# Reading a nanobody interface on leucine rich repeat containing 20, swap by swap

The target was leucine rich repeat containing 20 from Otophysi, possibly a single domain of it: METDGGGRGERRPENKRHHGRGERLAGQGPSTPRDCYRDLSDCGLVSFPDGVFKMIRSCTDNIHKISLANNQIKALSNKFFVTFTQLREVDLQGNVLSTLPEAVGNMEHLVSINLSKNKLTVFPERLTDVSSLQHISVEGNQITELPMEKLSLMPSLRSLDVRCNPLTADAVSFSHHFTLLT

The starting binder was a 124-residue nanobody (VHH): QVQLVESGGGLVQPGGSLRLSCAASGFTSSLSAMAWFRQAPGKEREGVSWLNLGDGSTTYVDSVKDRFTISRHNANNTVYLQMNMLKPEDTAIYYCAASRDLLRLLVMSNKNYWGQGTQVTVSS

A model of the two together, with the target as the first chain:
Amino acid sequence: METDGGGRGERRPENKRHHGRGERLAGQGPSTPRDCYRDLSDCGLVSFPDGVFKMIRSCTDNIHKISLANNQIKALSNKFFVTFTQLREVDLQGNVLSTLPEAVGNMEHLVSINLSKNKLTVFPERLTDVSSLQHISVEGNQITELPMEKLSLMPSLRSLDVRCNPLTADAVSFSHHFTLLT
Amino acid sequence: QVQLVESGGGLVQPGGSLRLSCAASGFTSSLSAMAWFRQAPGKEREGVSWLNLGDGSTTYVDSVKDRFTISRHNANNTVYLQMNMLKPEDTAIYYCAASRDLLRLLVMSNKNYWGQGTQVTVSS
Repeated sequence: METDGGGRGERRPENKRHHGRGERLAGQGPSTPRDCYRDLSDCGLVSFPDGVFKMIRSCTDNIHKISLANNQIKALSNKFFVTFTQLREVDLQGNVLSTLPEAVGNMEHLVSINLSKNKLTVFPERLTDVSSLQHISVEGNQITELPMEKLSLMPSLRSLDVRCNPLTADAVSFSHHFTLLT
Repeated sequence: QVQLVESGGGLVQPGGSLRLSCAASGFTSSLSAMAWFRQAPGKEREGVSWLNLGDGSTTYVDSVKDRFTISRHNANNTVYLQMNMLKPEDTAIYYCAASRDLLRLLVMSNKNYWGQGTQVTVSS
């Protein structure tokens, strides 16, 4: 049973769809930075419930950034990524994820994904199919090997943070065009 | 902080009607959504209806669609749940909830504001 959770005036407006300043867009809109960004961090979640998707279908095209940081999520379903097709940034740090669903590889707009401090033992290789992806963090997981050949072919990748993983000695010896944090 | 106080519960016969009220006070300008949830004896708390305070749109769980109506009073930060054609299975404690993000209400975040609940009993 959920407790009387808190919320407060915390705002969430880092993602600016050309709004500029802190207030509202004209029109009426759900065009504010708040509408583009959904902050679900530190919310006590153990899963993202499947029932939510049909209730939000009318507003999913506005959501470009979701934080689920610092929850206790064990897995995300394919439905999460199929539903939020316009995501550019997703923050999943500080959960207990051991995998990502295959649908993550079909994201067409995803630029940044943070998987720091999870329970990954294998790098989520479908991320290498995401041509828009520029920033990946898997810092603080249990990954021993990296698909460096596939990672080196990603056209937009700029940075990969693999610090604090039990990587084998030759896991990062492959030539690459992006910043690799080790 | 935001405080929520429900009222309007009671005992009603099947087919009857009740109107629940939820008065919000405190720092309410940050709220983006309010909702009604219910918890029947021995069951988990479940959503009933949601109201987007920004655009006024409403959503209902299928079991109450066309029988329940969520609405708001613009002058006093009060949200209502009009319950018509009540059935014994509607018997529950009804809770008002509010959040700064509709998605937080939908996922039942522990950061939502909750009232203490009001009992609705539908018995023959």

The site ran from target Arg38 on a strand, through a loop carrying Leu40, Asp42, Cys43, Leu45 and Phe48, to helical Val52, Lys54, Met55 and Ile56. Every structure and outcome below was computed, and none was measured.

Numbering is sequential along each chain, with no antibody scheme. All swaps were in the binder, and each mutant was built from and compared with the best design so far, the incumbent.

## Mutant 1

The swaps were p.Trp50Asp in CDR2 and p.Arg100Tyr and p.Tyr113Glu in CDR3. Trp50 had rested on target Met55, while the other two had no regular partner.

The set was predicted to be harmless but no improvement, so the starting design stayed. In a different pose, Tyr100 met target Met1 and Asp50 only grazed target Met55. Gain and loss may have cancelled.

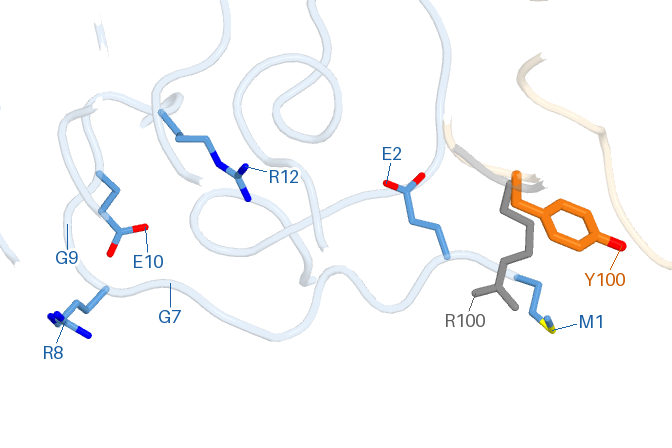
The p.Arg100Tyr swap near target Met1, Glu2 and Arg8, with the old side chain gray, the new one orange and target residues blue. These views use one predicted model apiece and draw its polar contacts as dashes; the text goes by what most predictions agree on, which may be fewer bonds.

## Mutant 2

CDR3 received p.Leu103Gln, p.Asn110Asp and p.Tyr113Gly. Leu103 had lain against target Arg38, Leu40 and Phe48, and Asn110 had shared a backbone hydrogen bond with target Cys43.

This was expected to reduce affinity sharply, and no reliable pose emerged. Plausibly, polar glutamine suited the greasy patch poorly, or the new aspartate repelled target Asp42.

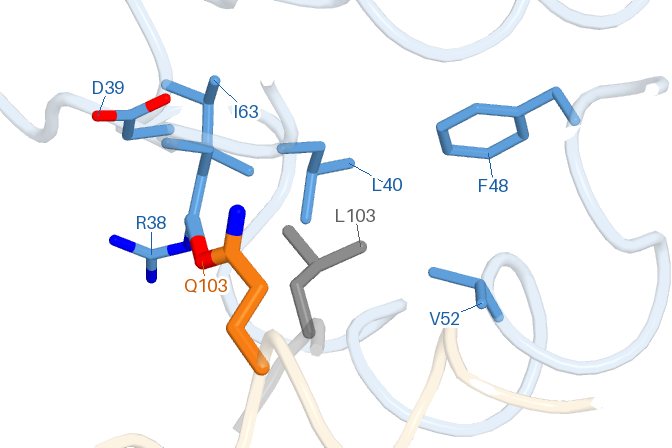
The p.Leu103Gln swap with target Arg38, Leu40 and Phe48.

## Mutant 3

Next came p.Asp101Glu, p.Ser109Arg, p.Asn110Leu and p.Tyr113Ser, all in CDR3. Asp101 had formed a salt bridge with target Arg38, while Ser109 and Asn110 had touched target Cys43.

The combination was predicted to be very harmful. The binder could not be placed with confidence, so crowding by arginine in a serine's space is only one possible cause.

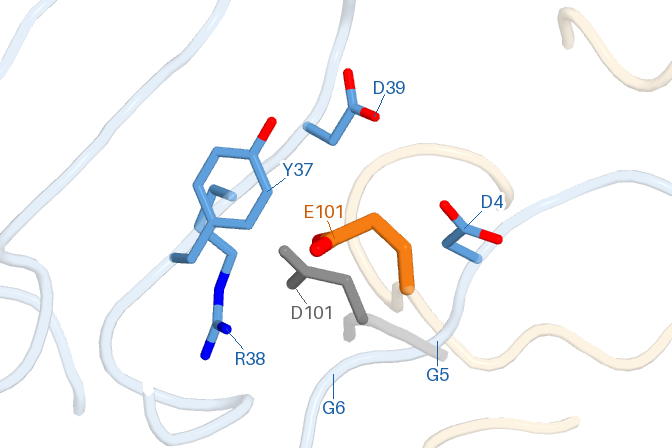
The p.Asp101Glu swap beside target Tyr37, Arg38 and Asp39.

## Mutant 4

This mutant combined p.Arg100Ser, p.Asp101Glu, p.Leu106Ile and p.Val107Ile. Further along CDR3 from the Asp101 bridge, Leu106 had covered target Val52, Met55 and Ile56, and Val107 had met target Leu45, Phe48 and Pro49.

Affinity was expected to stay about level, and the incumbent remained. Despite a different pose, Glu101 kept the bridge. Ile106 lost target Met55, while Ile107 added target Leu40. Conserving charge and hydrophobic character probably explained the tolerance.

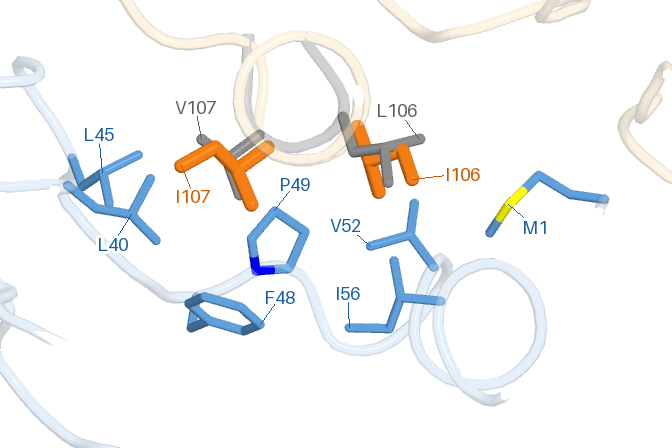
The p.Val107Ile and p.Leu106Ile swaps among target Leu40, Leu45, Phe48 and Val52.

## Mutant 5

Here p.Ser32Tyr in CDR1 joined p.Arg100Asp, p.Asn112Arg and p.Tyr113Ser in CDR3. Ser32 had brushed target Arg34, and the rest had made no lasting contact.

Together they were predicted to be harmful. No dependable pose resulted, and the old contacts do not explain the loss.

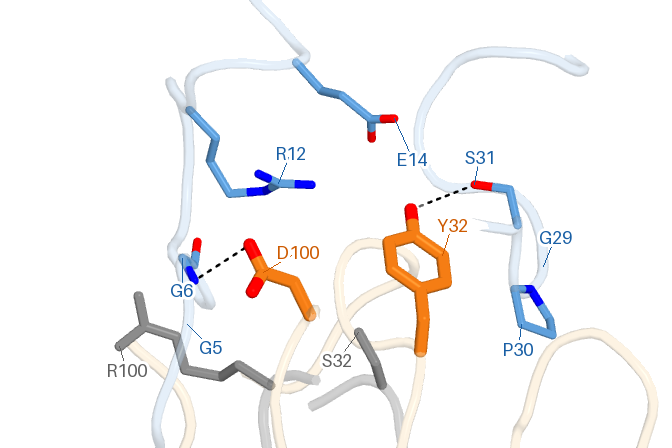
The p.Arg100Asp and p.Ser32Tyr swaps with target Arg12, Glu14 and Pro30.

## Mutant 6

The changes were p.Ser32Ala, p.Leu103Val, p.Arg104Gln and p.Leu106Ala. Both leucines had sat on the target's hydrophobic patch. Arg104, also in CDR3, had paired with target Glu10, touched target Leu40 and hydrogen-bonded to the backbone of target Asp39.

This mutant was expected to enhance affinity and became the incumbent. The pose shifted, with Val103 against target Arg38, Leu40 and Ile56, and Ala106 against target Val52 and Met55. Gln104 kept the arginine's contacts except the salt bridge, Ala32 had no partner, and binder Val107 traded target Pro49 for Val52. Smaller side chains may have let CDR3 settle better, though no single swap can be credited.

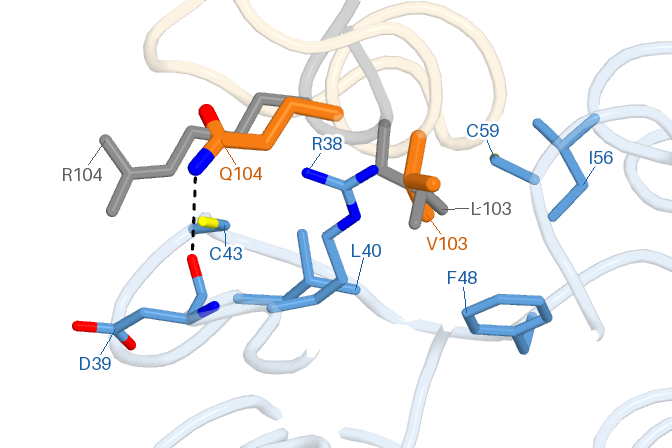
The p.Leu103Val and p.Arg104Gln swaps with target Arg38, Asp39, Leu40 and Ile56.

## Mutant 7

CDR3 took p.Leu105Tyr, p.Val107Gln, p.Ser109Gly and p.Lys111Arg. Leu105 had touched target Met55, and Val107 target Leu45, Phe48 and Val52. Ser109 and Lys111 had leaned on target Cys43, with the lysine also hydrogen-bonding to the backbone of target Ser41.

The swaps were expected to reduce affinity greatly and yielded no trustworthy pose. Placing a polar amide in the hydrophobic cluster around binder position 107 was a likely contributor.

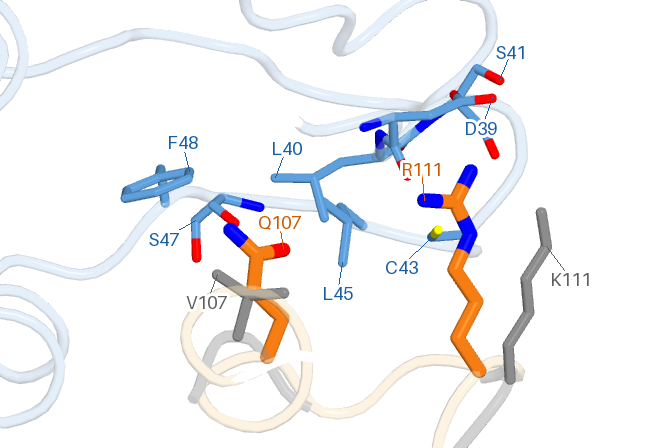
The p.Val107Gln and p.Lys111Arg swaps, overlaid on the earlier pose, with target Ser41, Leu45 and Phe48.

## Mutant 8

This one paired p.Leu53Arg in CDR2 with p.Asn110Lys. Leu53 had lacked a stable partner, whereas Asn110 had held target Cys43 backbone to backbone.

The pair was predicted to be harmful and was dropped. Yet Lys110 kept the backbone bond and added a salt bridge to target Asp42, while Arg53 found no partner. These contacts leave the decline unexplained.

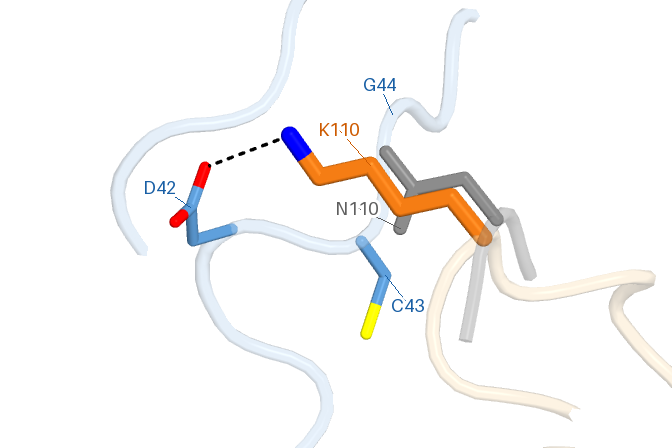
The p.Asn110Lys swap beside target Asp42, Cys43 and Gly44.

## Mutant 9

The CDR2 swaps p.Gly54Ala and p.Thr59Ser accompanied p.Asp101Asn and p.Val103Leu. Gly54 had been free of steady contacts, and Thr59 had touched target Lys54. Asp101 and Val103 had both engaged target Arg38, the valine also reaching target Leu40 and Ile56.

The predicted effect was severely harmful. In a shifted pose, Ser59 met target Met55, and neither Asn101 nor Leu103 held target Arg38. A neutral amide cannot make a salt bridge, which probably mattered.

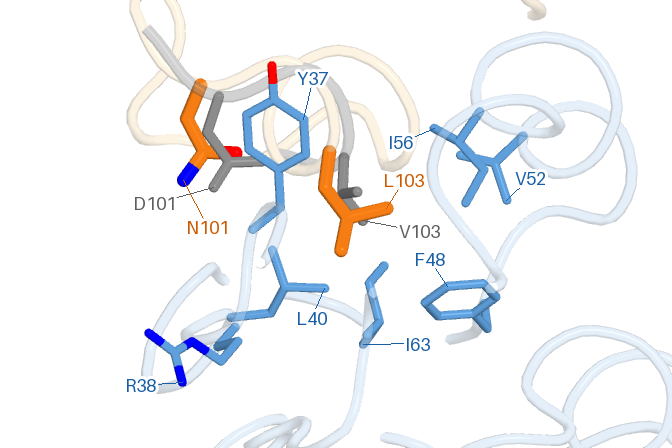
The p.Val103Leu and p.Asp101Asn swaps with target Arg38, Leu40 and Ile56.

## Mutant 10

The swaps were p.Trp50Ser, p.Arg100Pro and p.Asn110Lys. Trp50 had contacted target Met55, Asn110 had bonded to target Cys43, and Arg100 had no consistent partner.

Predicted to be helpful, all three were carried forward. The pose moved, and Lys110 bridged to target Asp42, kept the backbone bond and reached target Gly44. Ser50 scarcely met target Met55, and Pro100 made no steady contact. The same lysine had featured in the losing mutant 8, so the charge pair alone did not guarantee a gain. Proline may have stiffened CDR3, or serine may have freed space.

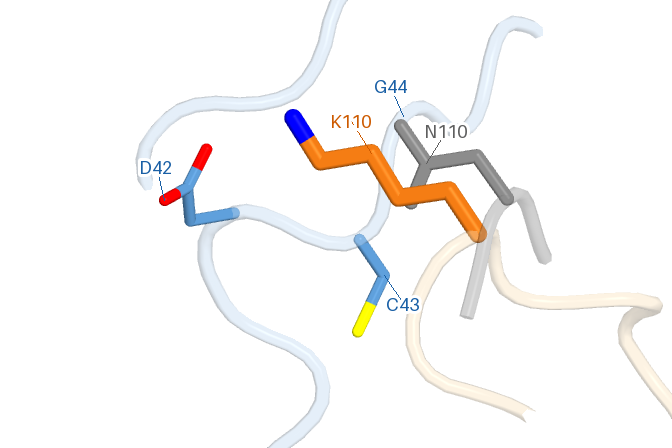
The p.Asn110Lys swap with target Asp42, Cys43 and Gly44.

## Mutant 11

Here p.Leu31Ile in CDR1 came with p.Asp101Glu and p.Val103Leu. Leu31 had no regular contact, Asp101 had bridged to target Arg38, and Val103 had nestled against target Arg38, Leu40 and Ile56.

These swaps were expected to reduce affinity steeply, and no convincing pose was found. Glu101 and Leu103 had coexisted in mutant 4, so perhaps the remodelled loop no longer accommodated their extra length.

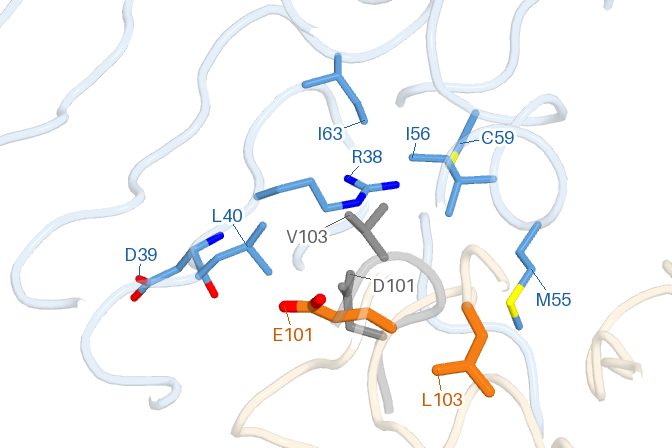
The p.Val103Leu and p.Asp101Glu swaps, overlaid on the earlier pose, with target Arg38, Leu40 and Ile56.

## Mutant 12

Three starting residues returned through p.Gln104Arg, p.Ala106Leu and p.Lys110Asn. In the incumbent, Gln104 had touched target Leu40, Ala106 target Met55, and Lys110 target Asp42, Cys43 and Gly44.

The reversal was predicted to be harmful. As the pose shifted, Arg104 bonded to the backbone of target Asp39 and Leu106 added target Val52 and Ile56, but Asn110 lacked the bridge to target Asp42. The extra packing may not have repaid that loss.

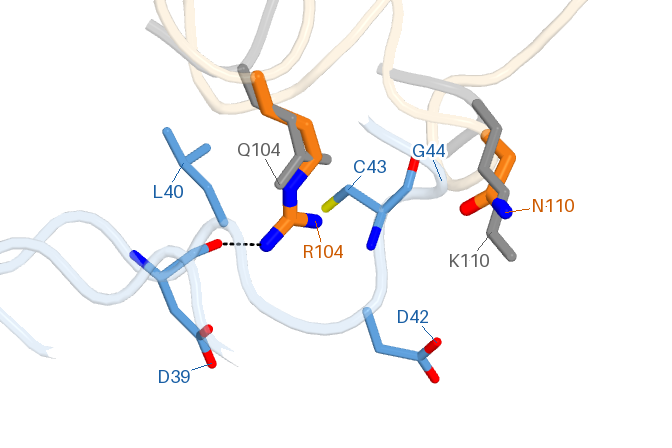
The p.Lys110Asn and p.Gln104Arg swaps with target Asp39, Leu40 and Asp42.

## Mutant 13

This mutant carried p.Asp101Ser, p.Val103Leu and p.Ala106Ile. Asp101 had paired with target Arg38, Val103 had met target Arg38, Leu40 and Ile56, and Ala106 had touched target Met55.

Expected affinity was greatly reduced. Leu103 kept the valine's partners and Ile106 added target Val52 and Ile56, but the pose moved, Ser101 lost the bridge, and binder Leu102 left target Ile56. As in mutant 9, the missing charge was a likely cause, inseparable from the added bulk.

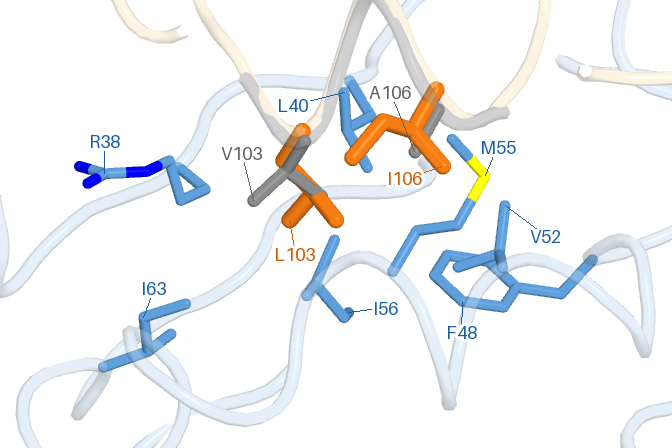
The p.Val103Leu and p.Ala106Ile swaps among target Leu40, Val52, Met55 and Ile56.

## Mutant 14

The swaps were p.Leu31Ile in CDR1 and p.Met108Gly in CDR3. Neither old residue had touched the target consistently.

The pair was expected to enhance affinity and gave the new incumbent. Neither new residue made steady contact either, but in the adjusted pose Lys110 packed against target Asp42 and Gln104 left target Leu40. Glycine's backbone freedom may have eased the loop's turn, although the contacts offer no firm explanation.

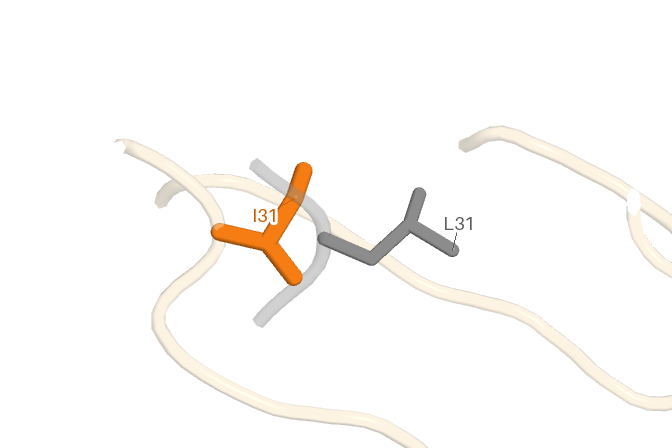
The p.Leu31Ile swap, with no target residue near enough to draw.

## Mutant 15

Two neighbours changed through p.Gly108Lys and p.Ser109Ile. Gly108 had no stable partner, and Ser109 had rested on target Cys43.

They were predicted to be strongly harmful, and the pose was uncertain. Lost flexibility or a branched side chain crowding the target loop could have been responsible.

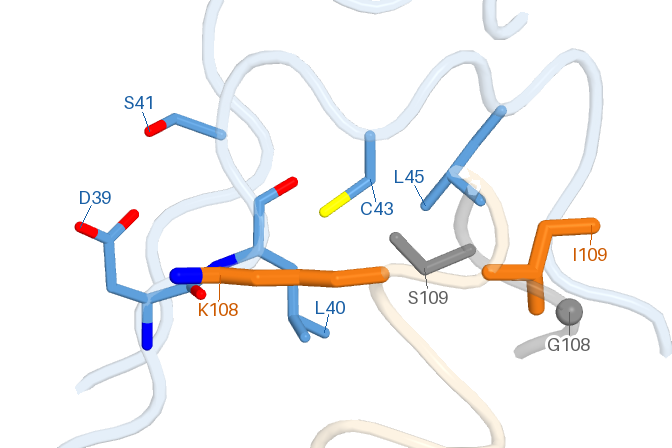
The p.Ser109Ile and p.Gly108Lys swaps, overlaid on the earlier pose, with target Ser41, Cys43 and Leu45.

## Mutant 16

Next were p.Ala106Asp and p.Gly108Arg. Of the old residues, only Ala106 had a regular partner, target Met55.

This pair was expected to reduce affinity by a wide margin, with no credible pose. Position 106 had accepted leucine, isoleucine and alanine, suggesting that a carboxylate was costly against the helix's hydrophobic face. The arginine may also have contributed.

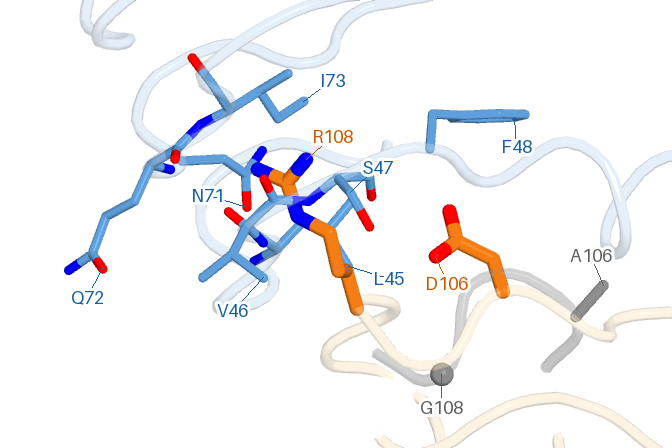
The p.Ala106Asp and p.Gly108Arg swaps, overlaid on the earlier pose, with target Leu45, Ser47 and Phe48.

## Mutant 17

In CDR2, p.Thr58Arg joined the CDR3 swaps p.Val107Leu, p.Gly108Ile and p.Ser109Thr. Val107 had contacted target Leu40, Leu45, Phe48 and Val52, and Ser109 target Cys43. The other two had no lasting contacts.

The set was predicted to be highly harmful. Leu107 and Thr109 kept the same partners, and Arg58 and Ile108 found none. However, the pose shifted and Lys110 lost both its bridge to target Asp42 and its backbone bond to target Cys43. Added bulk at 107 to 109 probably displaced it.

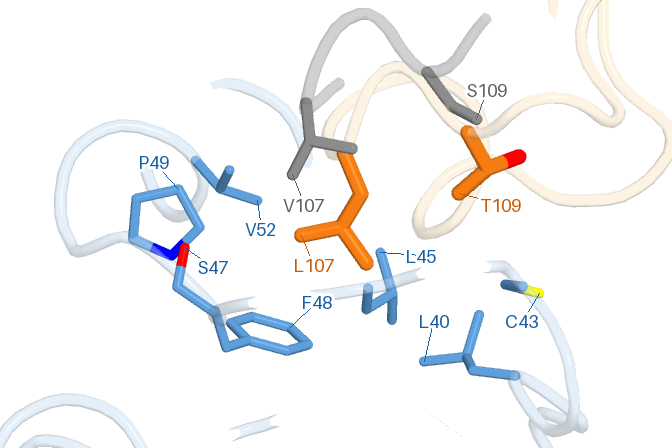
The p.Val107Leu and p.Ser109Thr swaps with target Cys43, Leu45 and Phe48, the old binder overlaid on the new pose.

## What the predictions favored

The overall best was mutant 14, expected to enhance affinity greatly over the start. It carried p.Leu31Ile, p.Ser32Ala, p.Trp50Ser, p.Arg100Pro, p.Leu103Val, p.Arg104Gln, p.Leu106Ala, p.Met108Gly and p.Asn110Lys.

Its sequence was: QVQLVESGGGLVQPGGSLRLSCAASGFTSSIAAMAWFRQAPGKEREGVSSLNLGDGSTTYVDSVKDRFTISRHNANNTVYLQMNMLKPEDTAIYYCAASPDLVQLAVGSKKNYWGQGTQVTVSS

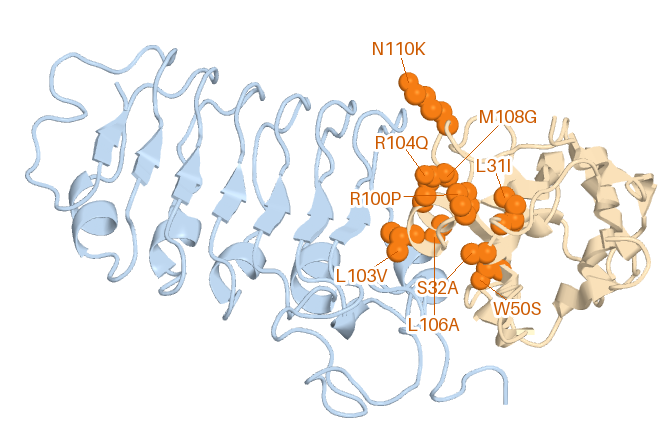
The final complex, target pale blue and binder pale orange, with side chains that differ from the start as orange spheres.

CDR3 carried most of the modelled interface. The predictions favored compact hydrophobic residues at its centre: Val103 on target Arg38, Leu40 and Ile56, Ala106 on target Met55, and Val107 among target Leu40, Leu45, Phe48 and Val52. Binder Leu102 and Thr59 added packing against the target helix.

Around that core they favored complementary charges, with Asp101 facing target Arg38 and Lys110 facing target Asp42. Framework Asp62, never varied, paired with target Lys54. Small residues at binder positions 108 and 109 appeared to suit the approach to the target loop, where Lys110 and Lys111 hydrogen-bonded to the backbone of target Cys43 and Ser41, respectively.

Because swaps always came in groups, these preferences remain inferences. The predictions argued against neutralising binder position 101, putting polar side chains at 103, 106 or 107, and adding bulk at 108 and 109. Once the loop had been trimmed, they also disfavored every mutant that enlarged 103 or 106 again, even when it gained contacts.